Shaping a minibinder against a cupin domain

Our target is a cupin type-2 domain-containing protein from Alphaproteobacteria. Its site combines strand residues, including R28, Y30, R32 and K43, with loops around T15, E123 and P138 and a tail running from T151 to P155.

Here is the target: MPKLDLAAIPQTNATGYPAPFDAPVQGRWYRRLAPAAGMTQLKASHVVLKPGAWSSQRHWHRDIDELLVMVSGEAVLVDDAGEQVIHPGDIIAWPAGVENGHHLQNRSDEDCVFVVAAAGDYESDGGEYPDIDMVFDPDGYARKDGTRYETDRIP

And here is our starting binder, with 87 residues and three helices: GAGELSPEEREEIAEEAVERGIEYMQKNVPDDAPPAEVRKYARGIARQVLAEYLRANGLEVEYDEDFEEVLDFLTERVYREFMRRGR

Backbone model:
């Protein structure tokens, strides 16, 4: 059925960020829309940001295009140009390779909701987090001097 | 052990590992996790499925070179399917 039933799609707030960078995103809850619809060429998420939550650490992608549509509530877009409030119906696009670190913060006292779609080369992608000592590449997260963040996962 | 598995049995295990792996990974892998992190999750579930299969079929679970070879095959299969249709 082409109209997705959001209530039937599981939500998660999972993040791979090493501590302490995971704290601001604990209130980010998302549903994976692409696999729910059987889509393999496009990634898409329905995202709820609880009051105070961030969409991510502020970052840019080398090899991924992103397109975001604000659905309800409001959030603050933070990037190299500063801060601006994003309202329902607003659309934001971030082309791959543009080194303008970005994210949304919900500074209101209510949930905000957006849909984000993304496409590109996930196998080769990398990028940088301008506000913190972190970069990412296919091998994971690293400090800007190249040393890796350790993980707790055992194989 | 795992060295006794036929190509057909390896495919059967791979199908199970993919189905269980995608379900598990959709709940637990962040949507922007780097490939290496995604592979760690894929390996974990593939290892579990392989060991269960061996036990269920009366084969010893030995973590030897043959086990690692099959595990590598299963891991890549789970990883590729998750990246294609699970993420």
């Amino acid at each position: 059925m082409p109209k997705l039933d959001l209530a039937a799609i599981p939500q998660t707030n999972a993040t791979g960020y090493p501590a302490p960078f995971d704290a601001p995103v604990q209130g980010r809850w998302y549903r994976r829309l692409a696999p729910a619809a059987g889509m393999t060429q496009l990634k898409a998420s329905h995202v709820v940001l609880k009051p105070g939550a961030w969409s991510s650490q502020r970052h840019w992608h080398r090899d991924i295009d992103e397109l975001l549509v604000m659905v309800s509530g409001e959030a603050v877009l933070v990037d190299d140009a500063g801060e601006q409030v994003i309202h329902p119906g607003d659309i934001i696009a971030w082309p791959a390779g543009v080194e303008n670190g970005h994210h949304l913060q919900n500074r209101s006292d209510e949930d905000c909701v957006f849909v984000v779609a993304a496409a590109g080369d996930y196998e080769s992608d990398g990028g940088e987090y301008p506000d913190i000592d972190m970069v990412f590449d296919p091998d994971g997260y690293a400090r800007k001097d190249g040393t890796r963040y350790e993980t707790d996962r055992i194989p | 052990g795992a060295g006794e598995l036929s190509p057909e049995e390896r495919e059967e295990i791979a199908e199970e590992a993919v189905e269980r792996g995608i379900e598990y990974m959709q709940k637990n892998v962040p949507d922007d996790a780097p490939p290496a992190e995604v592979r760690k999750y894929a390996r974990g579930i593939a290892r579990q499925v392989l060991a269960e299969y061996l036990r269920a079929n009366g084969l010893e679970v030995e973590y030897d070179e043959d086990f690692e070879e099959v595990l590598d095959f299963l891991t890549e299969r789970v990883y590729r399917e998750f990246m294609r249709r699970g993420r």

All structures are computed, and so is every verdict on whether a mutation helps, harms or preserves binding; nothing is measured. We build each mutant on the best design so far and compare the two.

1. Under Y41->F, the interface is predicted to become neither stronger nor weaker. In binder helix 2, the tyrosine grazes target R153, while phenylalanine rests against I154. The hydroxyl seems dispensable, and we keep the starting design.

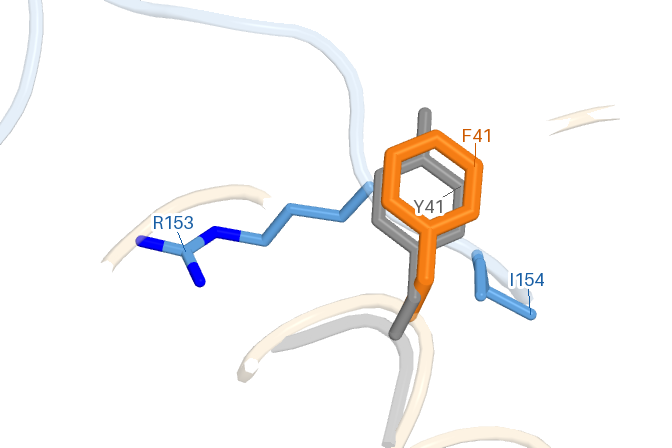
Y41->F near target R153 and I154, with the old side chain gray, the new one orange and target residues blue. Dashes in these pictures mark polar contacts in a single prediction; the text follows the consensus of the predictions, so the two can differ.

2. With K40->R, predicted binding appears unaffected. This helix 2 residue keeps its positive charge and trades a faint touch on target T151 for packing on I154, to no evident benefit.

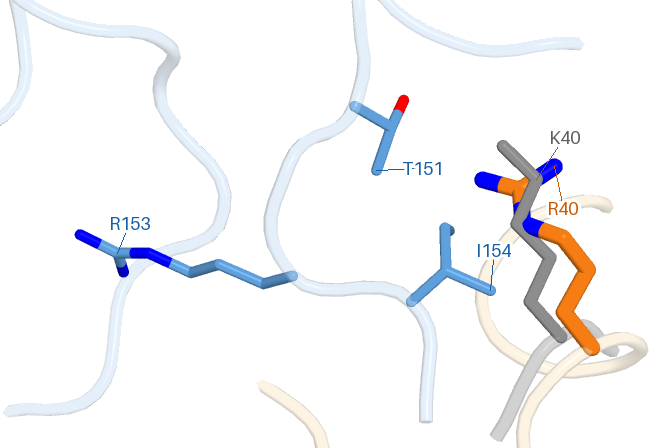
K40->R with target T151, R153 and I154.

3. We expect E37->D/Y79->F/R80->N to leave binding about the same. Binder position 37 still only brushes target T151. Helix 3 loses its hydrogen bond and salt bridge to target E123, although F79 still packs there, so those polar links may contribute little.

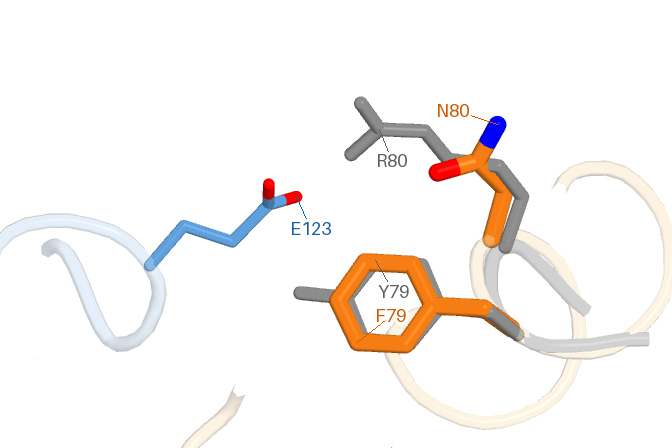
Y79->F/R80->N beside target E123.

4. Upon Q26->E/K40->Y/R47->P, the complex is predicted to form less readily. Binder position 26 keeps its backbone hydrogen bond to target R32, and Y40 gains packing on the target's R153 and P155. Position 47 has no lasting target contact, but proline there could distort helix 2. We cannot separate the three effects.

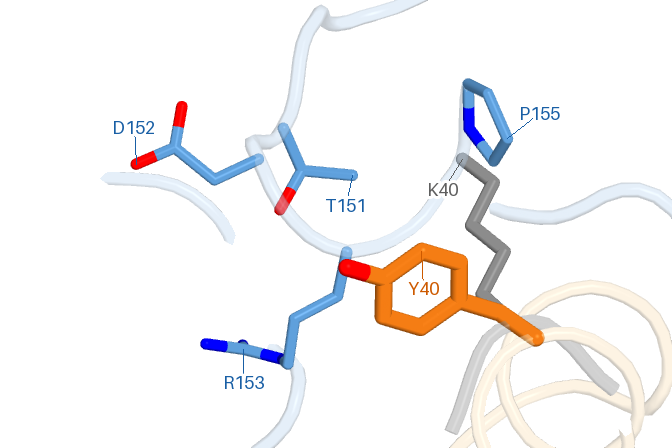
K40->Y with target T151, R153 and P155.

5. Under P34->F, the modelled interface becomes weaker. The binder's loop proline lies against target G140 and Y141. Phenylalanine also reaches F136, but binder P30 loses target G16. Perhaps proline's rigidity matters more than a larger ring.

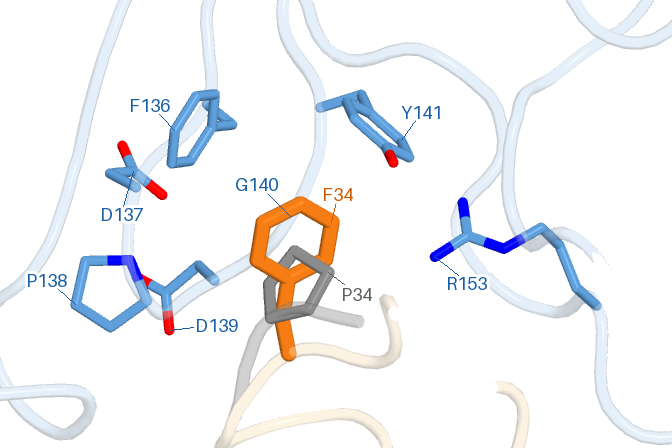
P34->F beside target F136, G140 and Y141.

6. In the presence of K27->F/K40->R/R87->Y, computed binding appears unchanged. The binder's F27, R40 and Y87 pack on target P10, I154, and R32 and P35, respectively. Tyrosine also removes a positive charge near target R32 and adds a backbone hydrogen bond to K43. Binder R84 loses target T40, however, and the starting design stays.

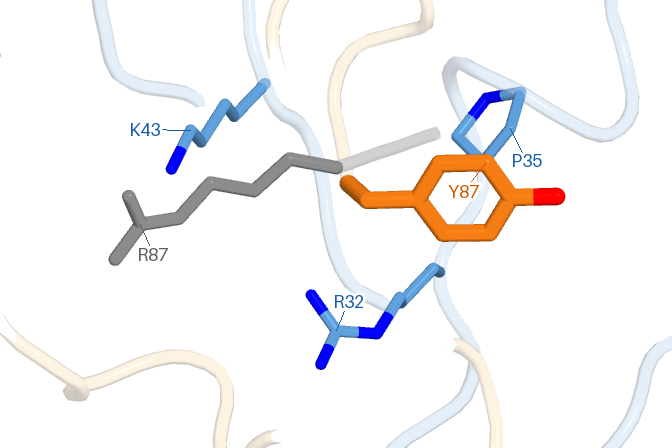
R87->Y with target R32, P35 and K43.

7. There is reason to expect that V29->L/D32->E/F82->Y strengthens binding. Where the binder's loop aspartate made only glancing contact, the longer E32 hydrogen-bonds to target T15 and the G16 backbone and forms a salt bridge with R28. Binder L29 retains the backbone hydrogen bond to target R32, while Y82 in helix 3 has no stable contact. The credit belongs to the set, which becomes the best design so far.

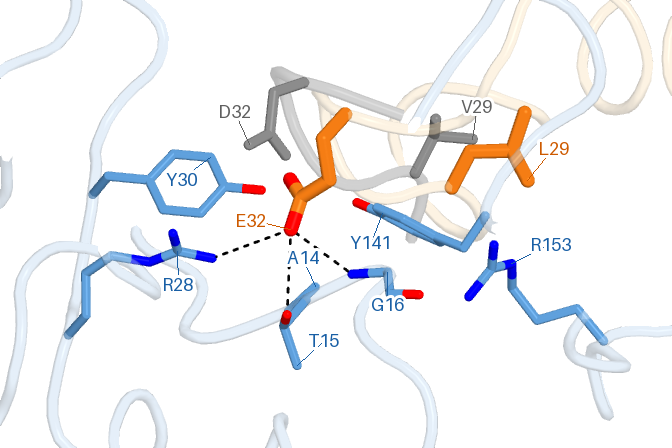
V29->L/D32->E with target T15, G16 and R28.

8. Upon Y41->Q, the complex is predicted to form as readily as before. In this background, the tyrosine packs on target I154 and P155 and hydrogen-bonds to the I154 backbone. Glutamine hardly reaches I154, suggesting that the ring adds little overall. We keep tyrosine.

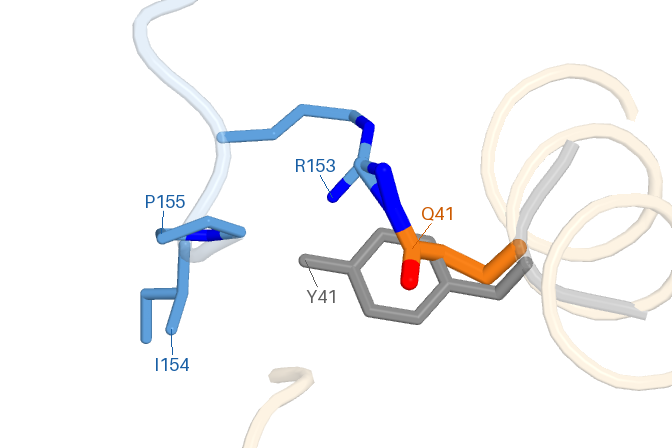
Y41->Q near target R153, I154 and P155.

9. Under P30->G, the predicted interface becomes stronger. Glycine gives up the proline's packing on target A14, T15, G16 and R153, but its neighbours adjust: binder Q26 packs on target R32, the K27 backbone hydrogen-bonds to T12, and D31 switches its salt bridge from R32 to R28. Glycine's flexibility may let the loop settle better. We carry it forward.

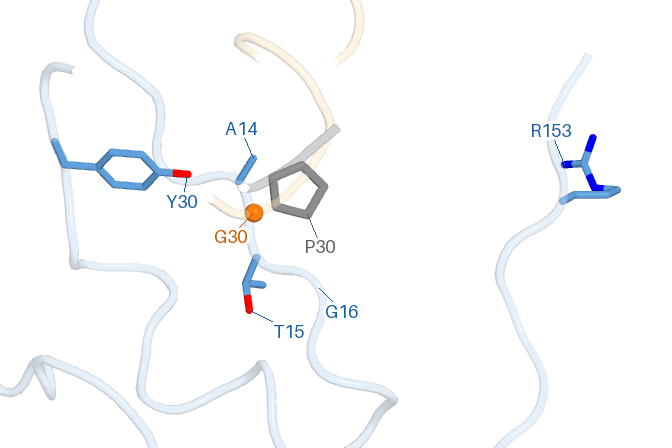
P30->G with target A14, T15, G16 and Y30.

10. With Y41->L, modelled binding appears enhanced. Tyrosine lay against target I154, whereas leucine packs on R153 and P155. Binder Y24 and I45 now meet that proline too, and L29 meets R153. A compact hydrophobic side chain seems to let the target's tail nestle against the binder, and we keep it.

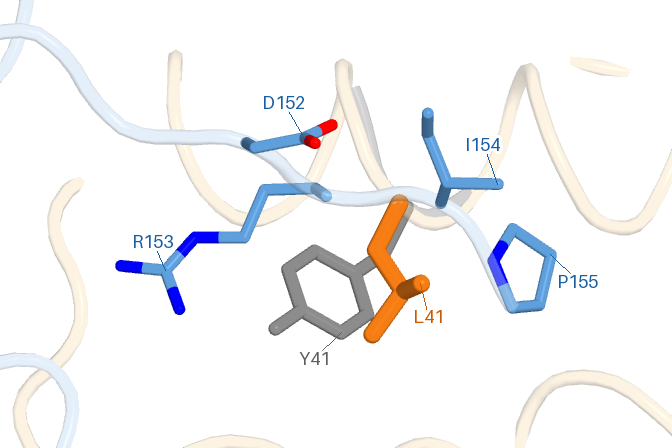
Y41->L with target R153, I154 and P155.

11. We expect L41->I to weaken binding. Isoleucine holds on to target P155, but both it and binder K40 lose their packing on R153. Since these side chains are isomers, shape probably matters, with isoleucine branching closer to the backbone. Leucine stays.

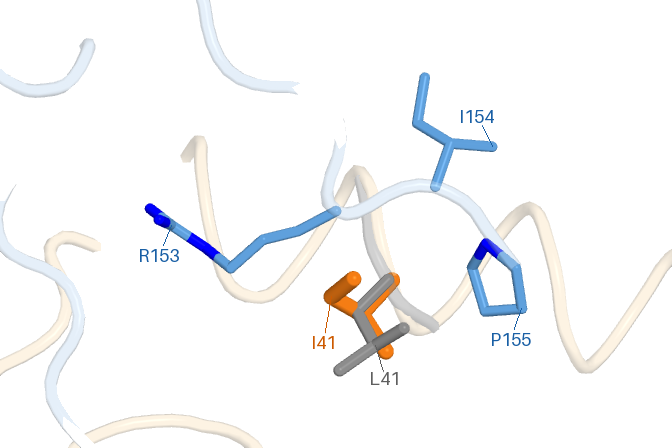
L41->I with target R153, I154 and P155.

12. Upon Y24->E, the computed complex forms less readily. The helix 1 tyrosine packs on target P155, a natural partner for an aromatic ring. Glutamate abandons that contact, and binder E37 loses target T151 while K40 loses packing on R153, suggesting that the tail loosens.

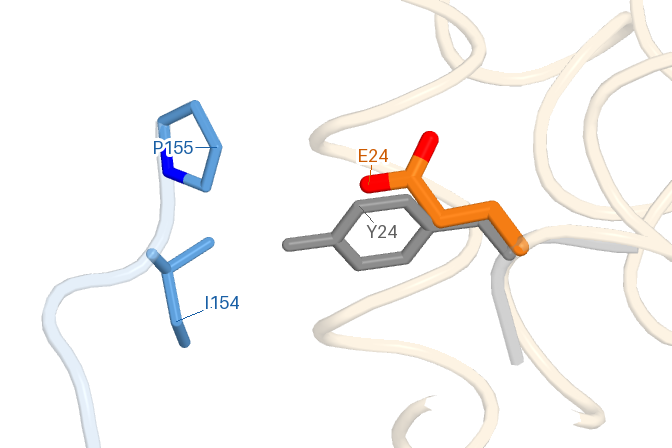
Y24->E near target I154 and P155.

13. Under R84->T, the interface is expected to be neither stronger nor weaker. Either side chain packs on target T40 from helix 3, so length and charge seem unimportant here. New hydrogen bonds elsewhere bring no clear gain, and arginine stays.

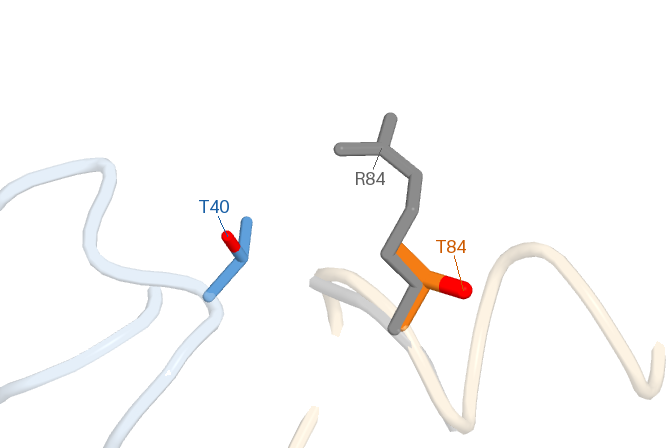
R84->T beside target T40.

14. In the presence of E32->H, predicted binding appears diminished. By now the binder's glutamate only skims target K43 and Y141, and histidine just brushes H61 and E66. The losses lie elsewhere, as binder L29 and E37 lose contacts with target R153 and K40 loses a hydrogen bond to T151.

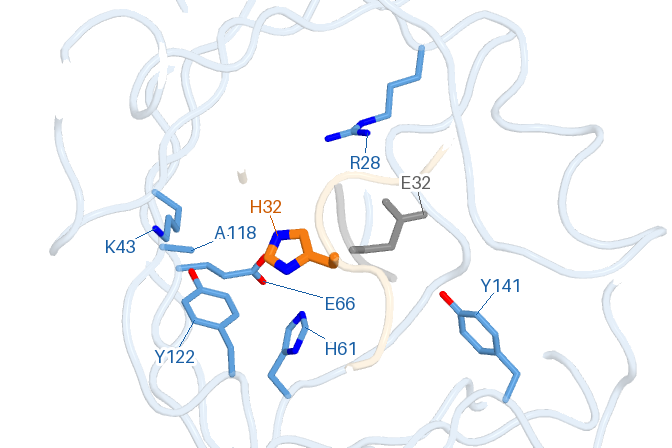
E32->H with target K43, H61, E66 and Y141.

15. There is reason to expect that E32->D, which restores the starting residue, weakens binding. Aspartate keeps the charge and the same faint contacts, yet binder L29 and L41 slip off target R153. Glutamate's length may matter indirectly, but its own contacts do not explain the preference. We retain it.

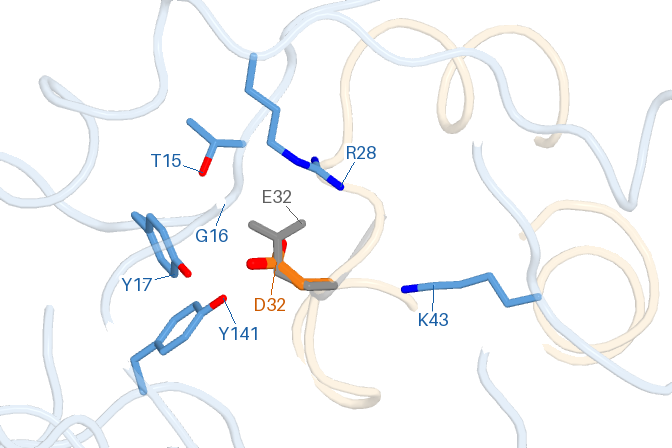
E32->D with target R28, K43 and Y141.

16. Upon Q26->E/G30->S/A33->P, the complex is predicted to form far less readily. Binder S30 gains packing on target T15 and a backbone hydrogen bond to R32, but E26 no longer packs on R32, and P33 has no lasting contact. The binder also loses its K27 bond to target T12 and its P34 packing on Y141. Replacing glycine and adding proline may overconstrain the loop, though no mutation is isolated.

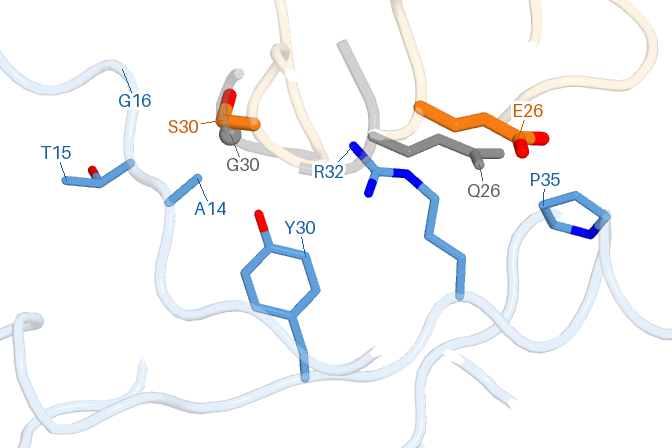
Q26->E/G30->S with target T15, Y30 and R32.

The best design overall is mutant 10, carrying V29->L/P30->G/D32->E/Y41->L/F82->Y. It is predicted to bind far better than the start, and its modelled interface is a confident one.

Here is its sequence: GAGELSPEEREEIAEEAVERGIEYMQKNLGDEAPPAEVRKLARGIARQVLAEYLRANGLEVEYDEDFEEVLDFLTERVYREYMRRGR

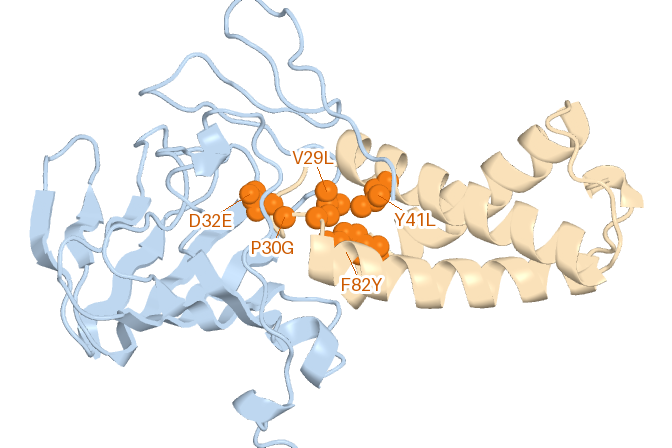
The final complex, with the target pale blue, the binder pale orange and side chains that differ from the start as orange spheres.

So what does this target want? Along its tail, the predictions favor a fitted hydrophobic surface, with the binder's aromatic Y24 and its L41 on target P155, supported by I45, and L29 and L41 against R153. The binder's charged E37 and K40 hydrogen-bond to target T151, and E37 pairs with R153.

Across the target's strands, they favor a loop with flexible glycine at binder position 30, glutamate at 32 and proline at 34. Binder Q26 and L29 make backbone hydrogen bonds to target R32, the acidic D31 pairs with R28, and the A36 backbone bonds to that of P138. Helix 3 appears more tolerant at positions 79, 80 and 84.

The predictions argue against glutamate at binder position 24, histidine or aspartate at 32, phenylalanine at 34 and isoleucine at 41. They also counsel caution with new prolines, although these appear only alongside other mutations. Above all, they favor side chains that help their neighbours fit, since an extra contact alone often brings no predicted gain.